# Antibody recognition of a DUF3717 domain-containing protein

The target was a DUF3717 domain-containing protein from Chromobacteriaceae: MERITIQELQRAIGRCIHAEQKEPYRLPADASKMANVFGQMIYYQVDSWPVDDMKASEVEAFLRWKH

The starting antibody Fv, numbered sequentially along each chain, was: VH: EVQLVESGGGLVRPGRSLRLSCTVSGFTLGIYQISWVRQAPGKGLEWISFINIGKYDATKEYAASVKGRFTISRDDSKNIAYLQMNSLKTEDTAVYYCTRFQYGLGDYFSLGPMDVWGQGTTVTVSS VL: DIQMTQSPSSLSASVGDRVTITCRTSQDIVGFLAWYQQKPGKAPKLLIFDATKLQTGVPSRFSGSGSGTVFTLTISSLQPEDFAAYYCQQLYETPYTFGQGTRLEIK

The predicted pose of the binder on its target:
């Protein structure tokens, strides 16, 4: 895996939120890490992001929730 | 406010082409995914296409019913999205809506609901 | 493609009734489901996103529940303005399919 798409990332965030969010205004830890990458993709207006440009914790969060 | 306005509908004969435009205002198109959804007379909603964000090579997806005949595109500098419809069939007769996906709604992350819809433009394909 | 089946296809109910519409999916979509209301001659309007979350400006009598493959939209006390068609949509994977719709008539 060299790049993740914005759709893959959005789905992983959604799975994490669905499974773990307890309160509406507080993201689960993994969702927060992935949201950082998602925000960068929106800012730069790109639909994919290199895995090499992600922090290890962000990659790990994505891998936990990508399925 | 936030608005999408479709244009370019009309009456065409089968086999002809038509280009629909979706003009947005009140937001910057370039950071939103856009879909086209159609509704045949008296029928339900059918998702037909979407275009992702992207300066250079935005990903595009199509329903099987239109793949190979329809092309979605965007011009973010003009705040317009397009649907090029080729080889039109009578089955393509519908009201065509453009709609945007929303990624965040207040303090929630969203799974991409279609939060704003245009009023629609009517395409009639008839002999 | 993910098939979306709504039940019932139509119903009639009285003002003040509690109404429930069900959406069943052919595969697990987690919570990637939205509900829309469409009045005659108008564009659809988002009611519920992420299966359970109420869109801003939507009356609190509307609620959504479910996850996985079975989802419900509930109107707790039906009002005359709720006469409309209702659609579910999955947003898990393309094609982002809709249910066939439910027509709600007010007696």
């Amino acid at each position: 895996m060299e790049r993740i798409t914005i759709q893959e990332l959005q789905r992983a965030i959604g799975r994490c939120i669905h499974a773990e969010q307890k309160e509406p205004y507080r993201l689960p830890a993994d969702a927060s890490k992935m949201a950082n990458v998602f925000g960068q993709m929106i800012y730069y207006q790109v639909d994919s992001w290199p895995v090499d440009d992600m922090k290890a914790s962000e990659v790990e969060a994505f891998l936990r929730w990508k399925h | 406010e936030v608005q999408l306005v479709e244009s370019g509908g009309g009456l065409v004969r089968p086999g002809r082409s038509l280009r629909l435009s979706c003009t947005v205002s009140g937001f910057t198109l370039g950071i939103y995914q856009i879909s086209w959804v159609r509704q045949a007379p008296g029928k339900g909603l059918e998702w037909i296409s979407f275009i992702n964000i992207g300066k250079y090579d935005a990903t595009k997806e199509y329903a099987a019913s239109v793949k190979g005949r329809f092309t979605i595109s965007r011009d973010d500098s003009k705040n317009i999205a397009y649907l090029q419809m080729n080889s039109l069939k009578t089955e393509d007769t519908a009201v065509y809506y453009c709609t945007r996906f929303q990624y965040g709604l207040g303090d929630y992350f969203s799974l991409g609901p279609m939060d704003v819809w245009g009023q629609g433009t009517t395409v009639t394909v008839s002999s | 493609d993910i098939q979306m089946t709504q039940s019932p296809s139509s119903l009639s109910a009285s003002v003040g009734d509690r109404v429930t519409i069900t959406c069943r999916t052919s595969q697990d979509i987690v919570g990637f489901l939205a509900w829309y209301q469409q009045k005659p001659g108008k564009a659809p309007k988002l009611l519920i996103f992420d299966a359970t979350k109420l869109q801003t400006g939507v009356p609190s009598r509307f609620s959504g529940s479910g996850s996985g493959t079975v989802f419900t939209l509930t109107i707790s006390s039906l009002q005359p303005e709720d006469f409309a068609a209702y659609y579910c949509q999955q947003l898990y994977e393309t094609p982002y399919t809709f249910g066939q719709g439910t027509r709600l008539e007010i007696k």

All structures and outcomes described here came from computational prediction, not from experiment.

## Trial 1: VH A58->E

The binder with VH A58->E was a weaker predicted hit than the starting design, which remained the current lead. The CDR-H2 alanine had grazed target D47, whereas the variant could not be placed reliably. Repulsion between neighbouring carboxylates was a plausible cause.

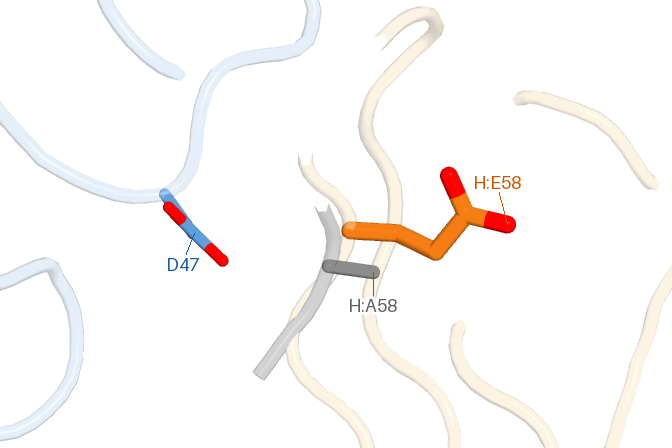
VH A58->E beside target D47, with the old side chain gray, the new one orange and the target blue. In every panel, a dashed line is a polar contact in that particular model; the text follows the consensus of the predictions, so the two can differ.

## Trial 2: VH N52->S and VH P113->G

The effect of VH N52->S with VH P113->G was stronger predicted binding, and both were carried forward. The asparagine had only brushed target I6, Q7 and D47; serine hydrogen-bonded to Q7 and D47, perhaps because its shorter side chain fitted better. VH K55 lost its backbone bond to target Q45, and VH Y108 left target P24. VH position 113 made no lasting contact either way, but an effect on loop shape remained possible.

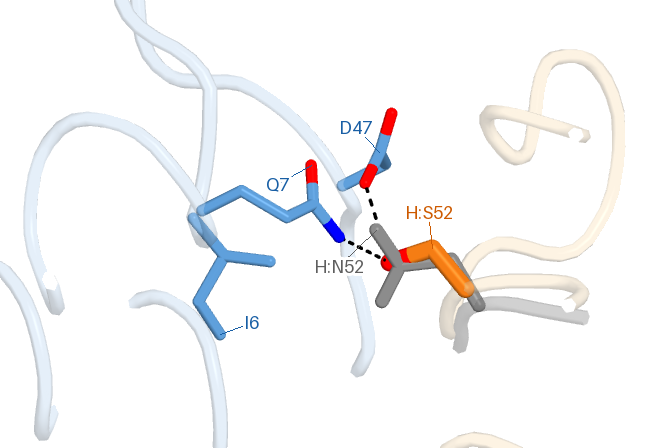
VH N52->S with target I6, Q7 and D47.

## Trial 3: VH I53->A and VH Y108->R

Versus the current lead, VH I53->A with VH Y108->R was predicted to bind worse, and was dropped. Isoleucine had nestled against target I6, Q45 and V46, while alanine merely skimmed Q45 and D47. Arginine lost the tyrosine's packing and hydrogen bond with target Y25. Either loss could have mattered, as could lost contacts with target Q7, despite gains elsewhere.

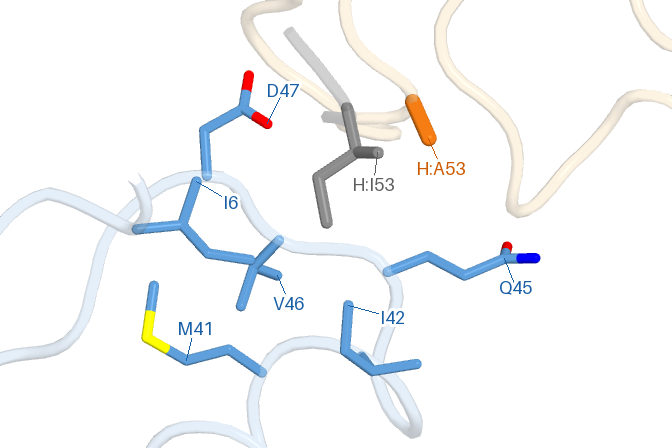
VH I53->A with target I6, M41, I42, Q45, V46 and D47.

## Trial 4: VL I29->T and VL V30->G

With VL I29->T and VL V30->G, the binder was modelled as a looser partner, so neither was kept. Valine had rested against target H18, which glycine scarcely reached. VL position 29 stayed off the target, though a polar side chain there might have unsettled CDR-L1.

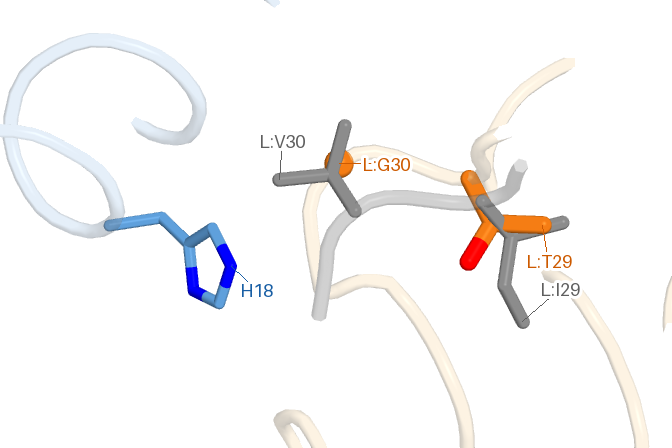
VL V30->G and VL I29->T with target H18.

## Trial 5: VL E93->A

For VL E93->A, predicted affinity held steady, and the current lead stood. Both side chains only grazed target R11, suggesting that the glutamate gained little from the nearby positive charge.

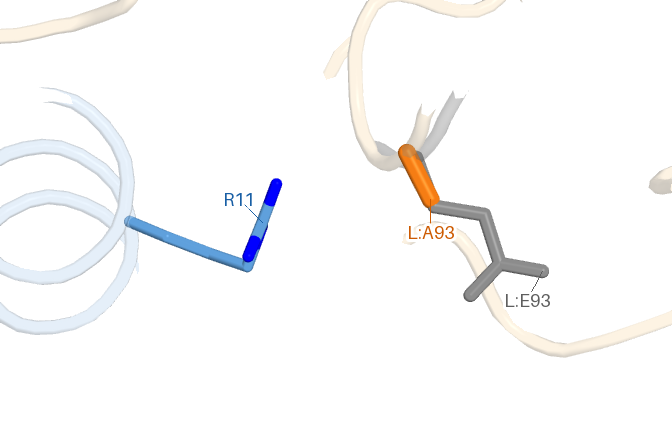
VL E93->A with target R11.

## Trial 6: VH F101->K

The computation placed VH F101->K above the current lead, and it was adopted. Phenylalanine had made no consistent target contact; lysine just reached target Q10, against which VH Y103 no longer packed. A polar amine may have suited the glutamine's surroundings, although so light a contact did not fully explain the gain.

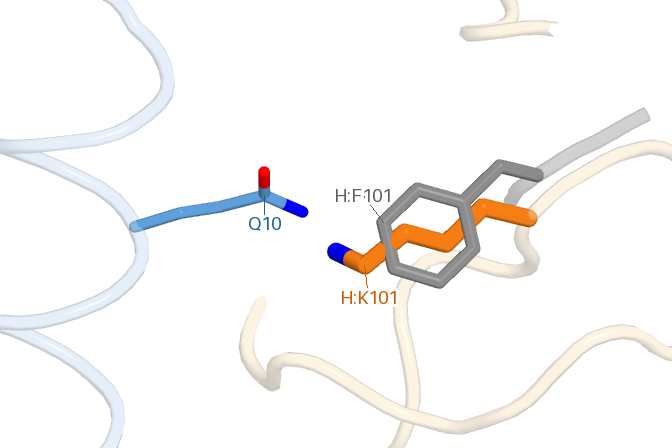
VH F101->K with target Q10.

## Trial 7: VL G31->I and VL Y92->W

The binder with VL G31->I and VL Y92->W was a much weaker predicted hit and was discarded. Isoleucine added packing against target H18. Tryptophan lay against target R11 and R15 but lacked the tyrosine's backbone hydrogen bond to R11 and its bond to target H67. VH I53 also lost target I6. The missing bonds were a plausible cause, though neither replacement was tested alone.

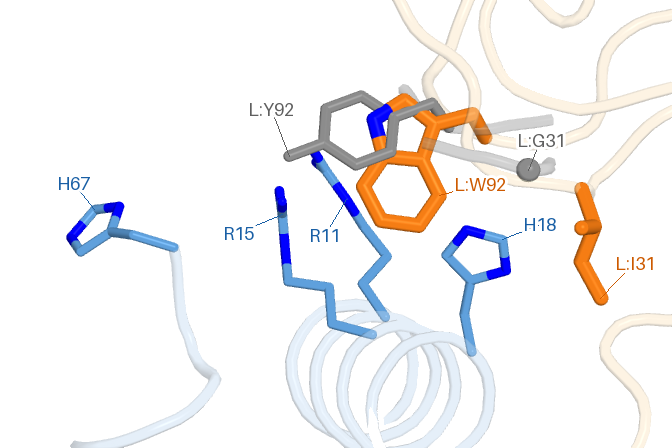
VL Y92->W and VL G31->I with target R11, R15, H18 and H67.

## Trial 8: VH Q33->T and VH Y103->Q

VH Q33->T with VH Y103->Q left expected binding neither stronger nor weaker, and neither was retained. Of the glutamine's light contacts with target I6, Q7 and Q10, threonine kept only Q7. The tyrosine's packing against target F38 and I42 dwindled to a touch on I42, so it was apparently dispensable or compensated.

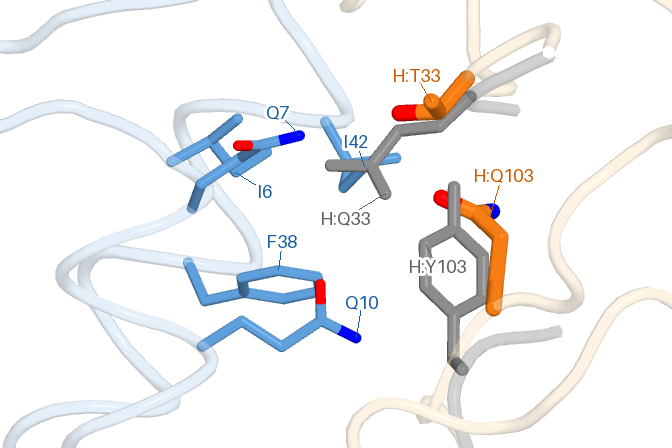
VH Y103->Q and VH Q33->T with target I6, Q7, Q10, F38 and I42.

## Trial 9: VH T59->I and VL Y92->H

Versus the current lead, VH T59->I with VL Y92->H was predicted to bind worse, and was set aside. Isoleucine packed against target T5 and D47 and kept the backbone bond to D47, but had no hydroxyl for the side-chain bond. Histidine preserved the contacts with target R11 and bonded to target R15 instead of H67. Placing hydrocarbon beside a carboxylate may have been the cost.

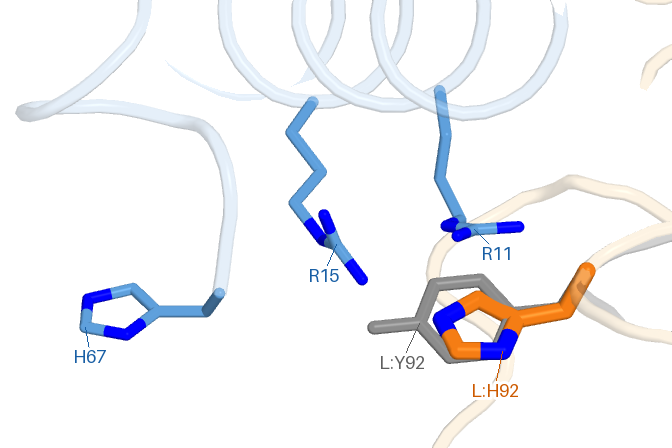
VL Y92->H with target R11, R15 and H67.

## Trial 10: VH I53->V and VL Y92->R

With VH I53->V and VL Y92->R, the binder was modelled as a far looser partner, and the current lead stayed. No trustworthy bound structure emerged to explain this. Valine might have underfilled the space by target I6, Q45 and V46, while arginine might have repelled target R11.

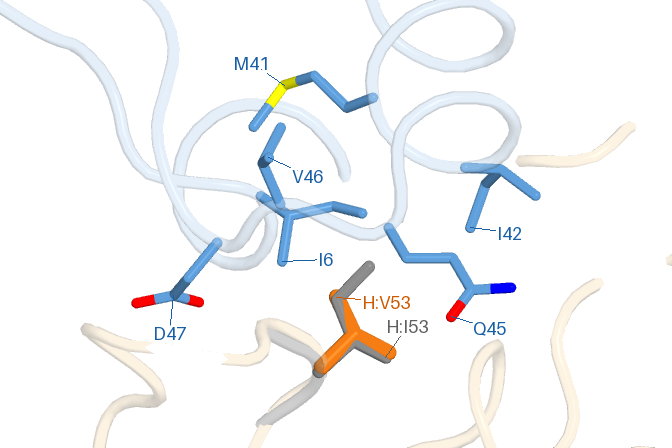
VH I53->V, laid onto the earlier design's pose, with target I6, I42, Q45, V46 and their neighbours.

## Trial 11: VL I29->V and VL G31->L

For VL I29->V with VL G31->L, predicted affinity improved, and both entered the current lead. Leucine packed against target H18, which glycine had hardly met, while VL position 29 remained out of contact. Further packing joined VH I53 to target I42, VL V30 to target R15 and VL F32 to target Q10. Covering the histidine ring probably helped, although the valine could have contributed indirectly.

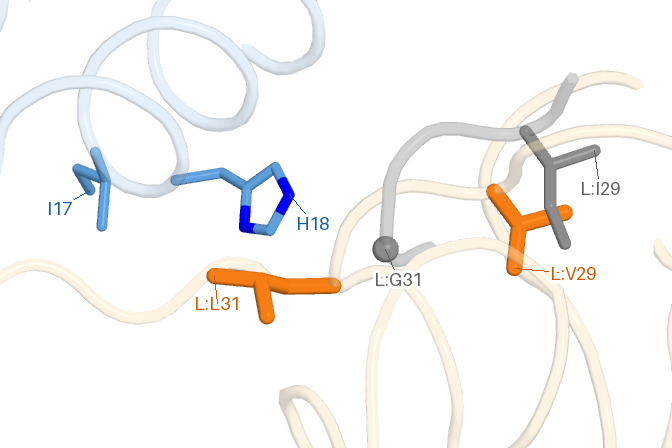
VL G31->L and VL I29->V with target I17 and H18.

## Trial 12: VH D107->E and VL V30->Q

The computation placed VH D107->E with VL V30->Q far below the current lead, which was kept. Glutamate, like aspartate, only skimmed the target loop around Y25, and glutamine still lay against target R15 and H18. However, VH F109 lost target A35 and VL F32 lost target Q10. These modest shifts did not account for so large a fall.

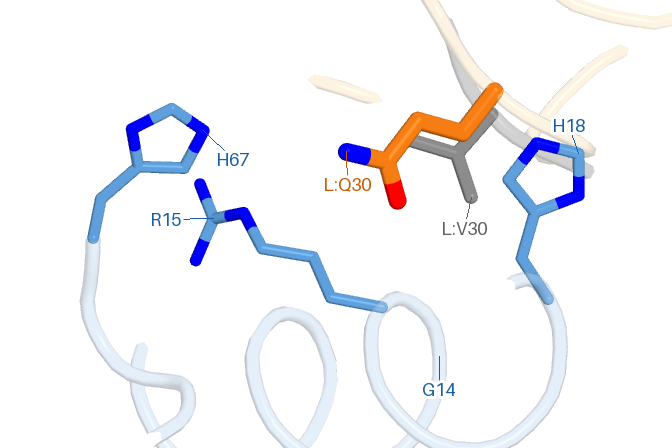
VL V30->Q with target G14, R15, H18 and H67.

## Trial 13: VH S110->T

The binder with VH S110->T was a stronger predicted hit and became the current lead. Serine had made no persistent contact, and threonine only brushed target Q10. The contacts explained little; the β-branched side chain may have steadied CDR-H3.

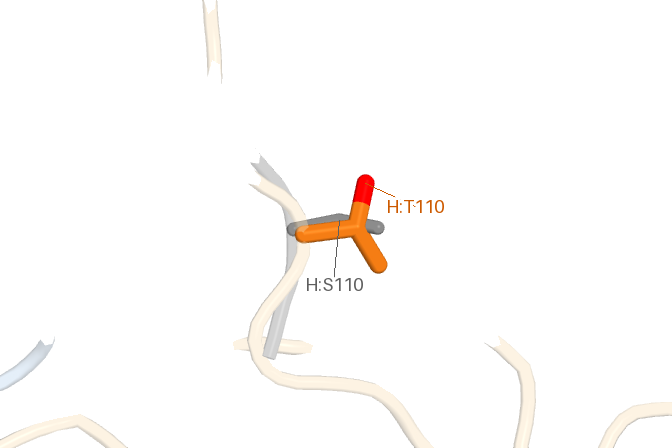
VH S110->T, with no target residue close enough to be drawn.

## Trial 14: VH L111->T and VL V30->W

The effect of VH L111->T with VL V30->W was weaker predicted binding, and both were dropped. Leucine had made a backbone hydrogen bond to target Q10 and covered target G14, where the absent side chain left room on the helix. Threonine barely reached either. Tryptophan met target R15 and H18 as valine had, while packing against target I42 and Q10 diminished. A new bond from VH Q33 to target Q10 apparently could not compensate.

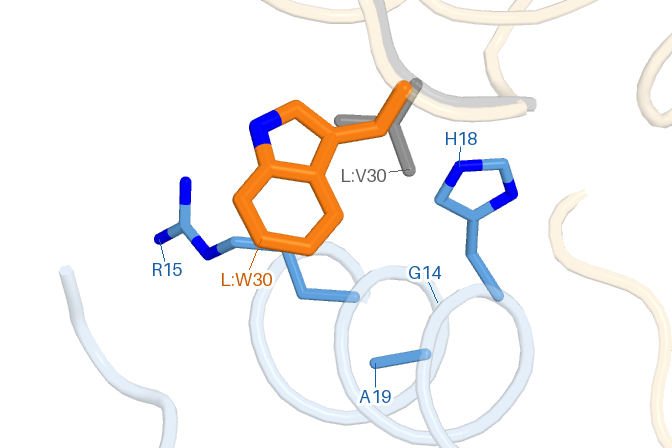
VL V30->W with target G14, R15, H18 and A19.

## Trial 15: VH A58->H

VH A58->H was predicted to bind about as well as the current lead, and was not adopted. Histidine leaned on target D47, which alanine had only grazed. This tolerance of bulk suggested that glutamate's earlier penalty arose from its charge.

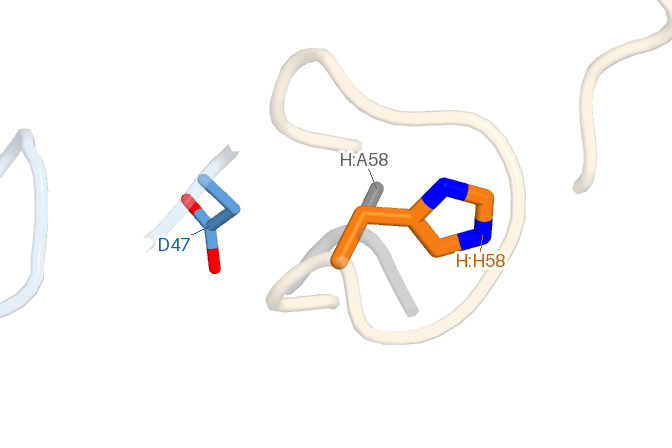
VH A58->H with target D47.

## Trial 16: VL L31->T

With VL L31->T, the binder was modelled as a looser partner, so leucine stayed. Both residues packed against target H18, but the smaller, more polar threonine presumably covered the ring less effectively.

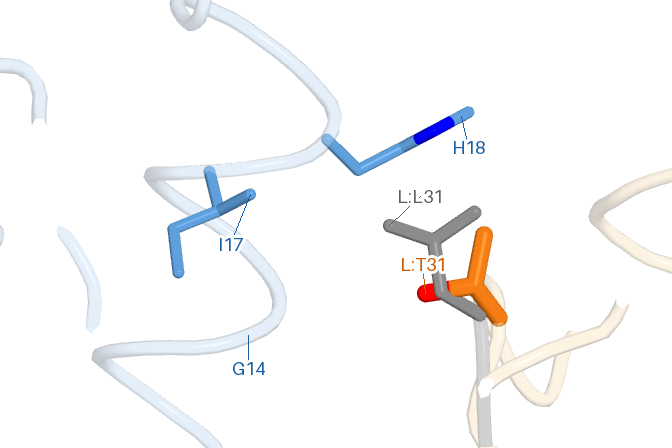
VL L31->T with target G14, I17 and H18.

## Trial 17: VH K101->T and VH D107->M

For VH K101->T with VH D107->M, predicted affinity declined, and neither was kept. Lysine by now hydrogen-bonded to target Q10, whereas threonine fell out of contact. Methionine gained packing against target Y25, and VH T110 a backbone bond to target Q10, but VH L105 left target F38. Losing the lysine's reach may have outweighed the gains.

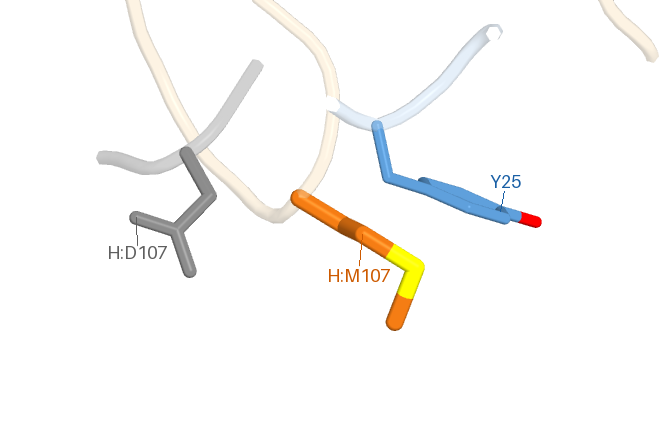
VH D107->M with target Y25, the old binder laid onto the new pose.

## Trial 18: VH D107->Y and VH L111->K

The computation placed VH D107->Y with VH L111->K far below the current lead, and both were rejected. The new tyrosine settled against target Y25 as VH Y108 lost that contact. Lysine gave up the leucine's hold on target Q10 and G14, and packing against target F38 and I42 also diminished. A charged side chain probably suited this close-fitting site poorly.

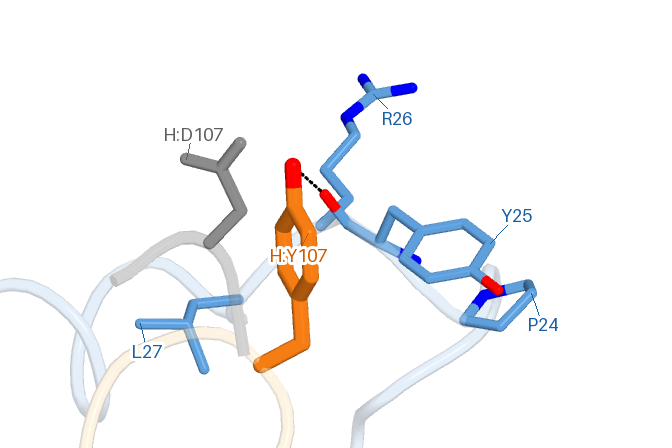
VH D107->Y with target P24, Y25, R26 and L27, the old binder laid onto the new pose.

## The final design and what the target favored

The best design carried VH N52->S, F101->K, S110->T and P113->G, with VL I29->V and G31->L. Its interface was confidently modelled, and its predicted binding was far better than that of the start.

Its sequence was: VH: EVQLVESGGGLVRPGRSLRLSCTVSGFTLGIYQISWVRQAPGKGLEWISFISIGKYDATKEYAASVKGRFTISRDDSKNIAYLQMNSLKTEDTAVYYCTRKQYGLGDYFTLGGMDVWGQGTTVTVSS VL: DIQMTQSPSSLSASVGDRVTITCRTSQDVVLFLAWYQQKPGKAPKLLIFDATKLQTGVPSRFSGSGSGTVFTLTISSLQPEDFAAYYCQQLYETPYTFGQGTRLEIK

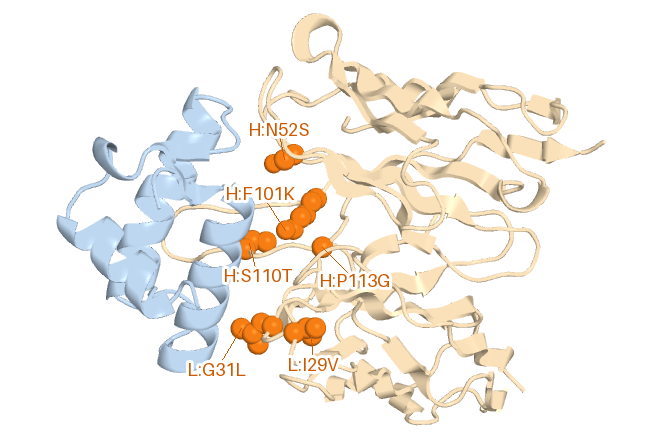
The final complex, with the target pale blue, the binder pale orange and side chains that differ from the start as orange spheres.

The predictions favored hydrophobic side chains over the target's helices. VH I31 and I53 covered the region around target I42 and Q45, VH L105 and F109 flanked target F38, and VH L111 lay over target G14. Aliphatic VL V30 and L31 met target H18. Among the aromatics, VH F50 met target Q7, VH Y108 met target Y25, and VL F32 and Y92 lay along target R11, with Y92 also hydrogen-bonding to R11 and R15. Polar sites favored donors of suitable length: the short hydroxyl side chains of VH S52 and T59 for target D47, and the long VH K101 for target Q10.

The predictions disfavored glutamate at VH 58 and threonine at VL 31. Less certainly, because those replacements came in pairs, they argued against shrinking VH I53, making VH L111 polar or charged, and replacing VH D107, VL V30 or VL Y92. Extra contact alone did not assure better predicted binding.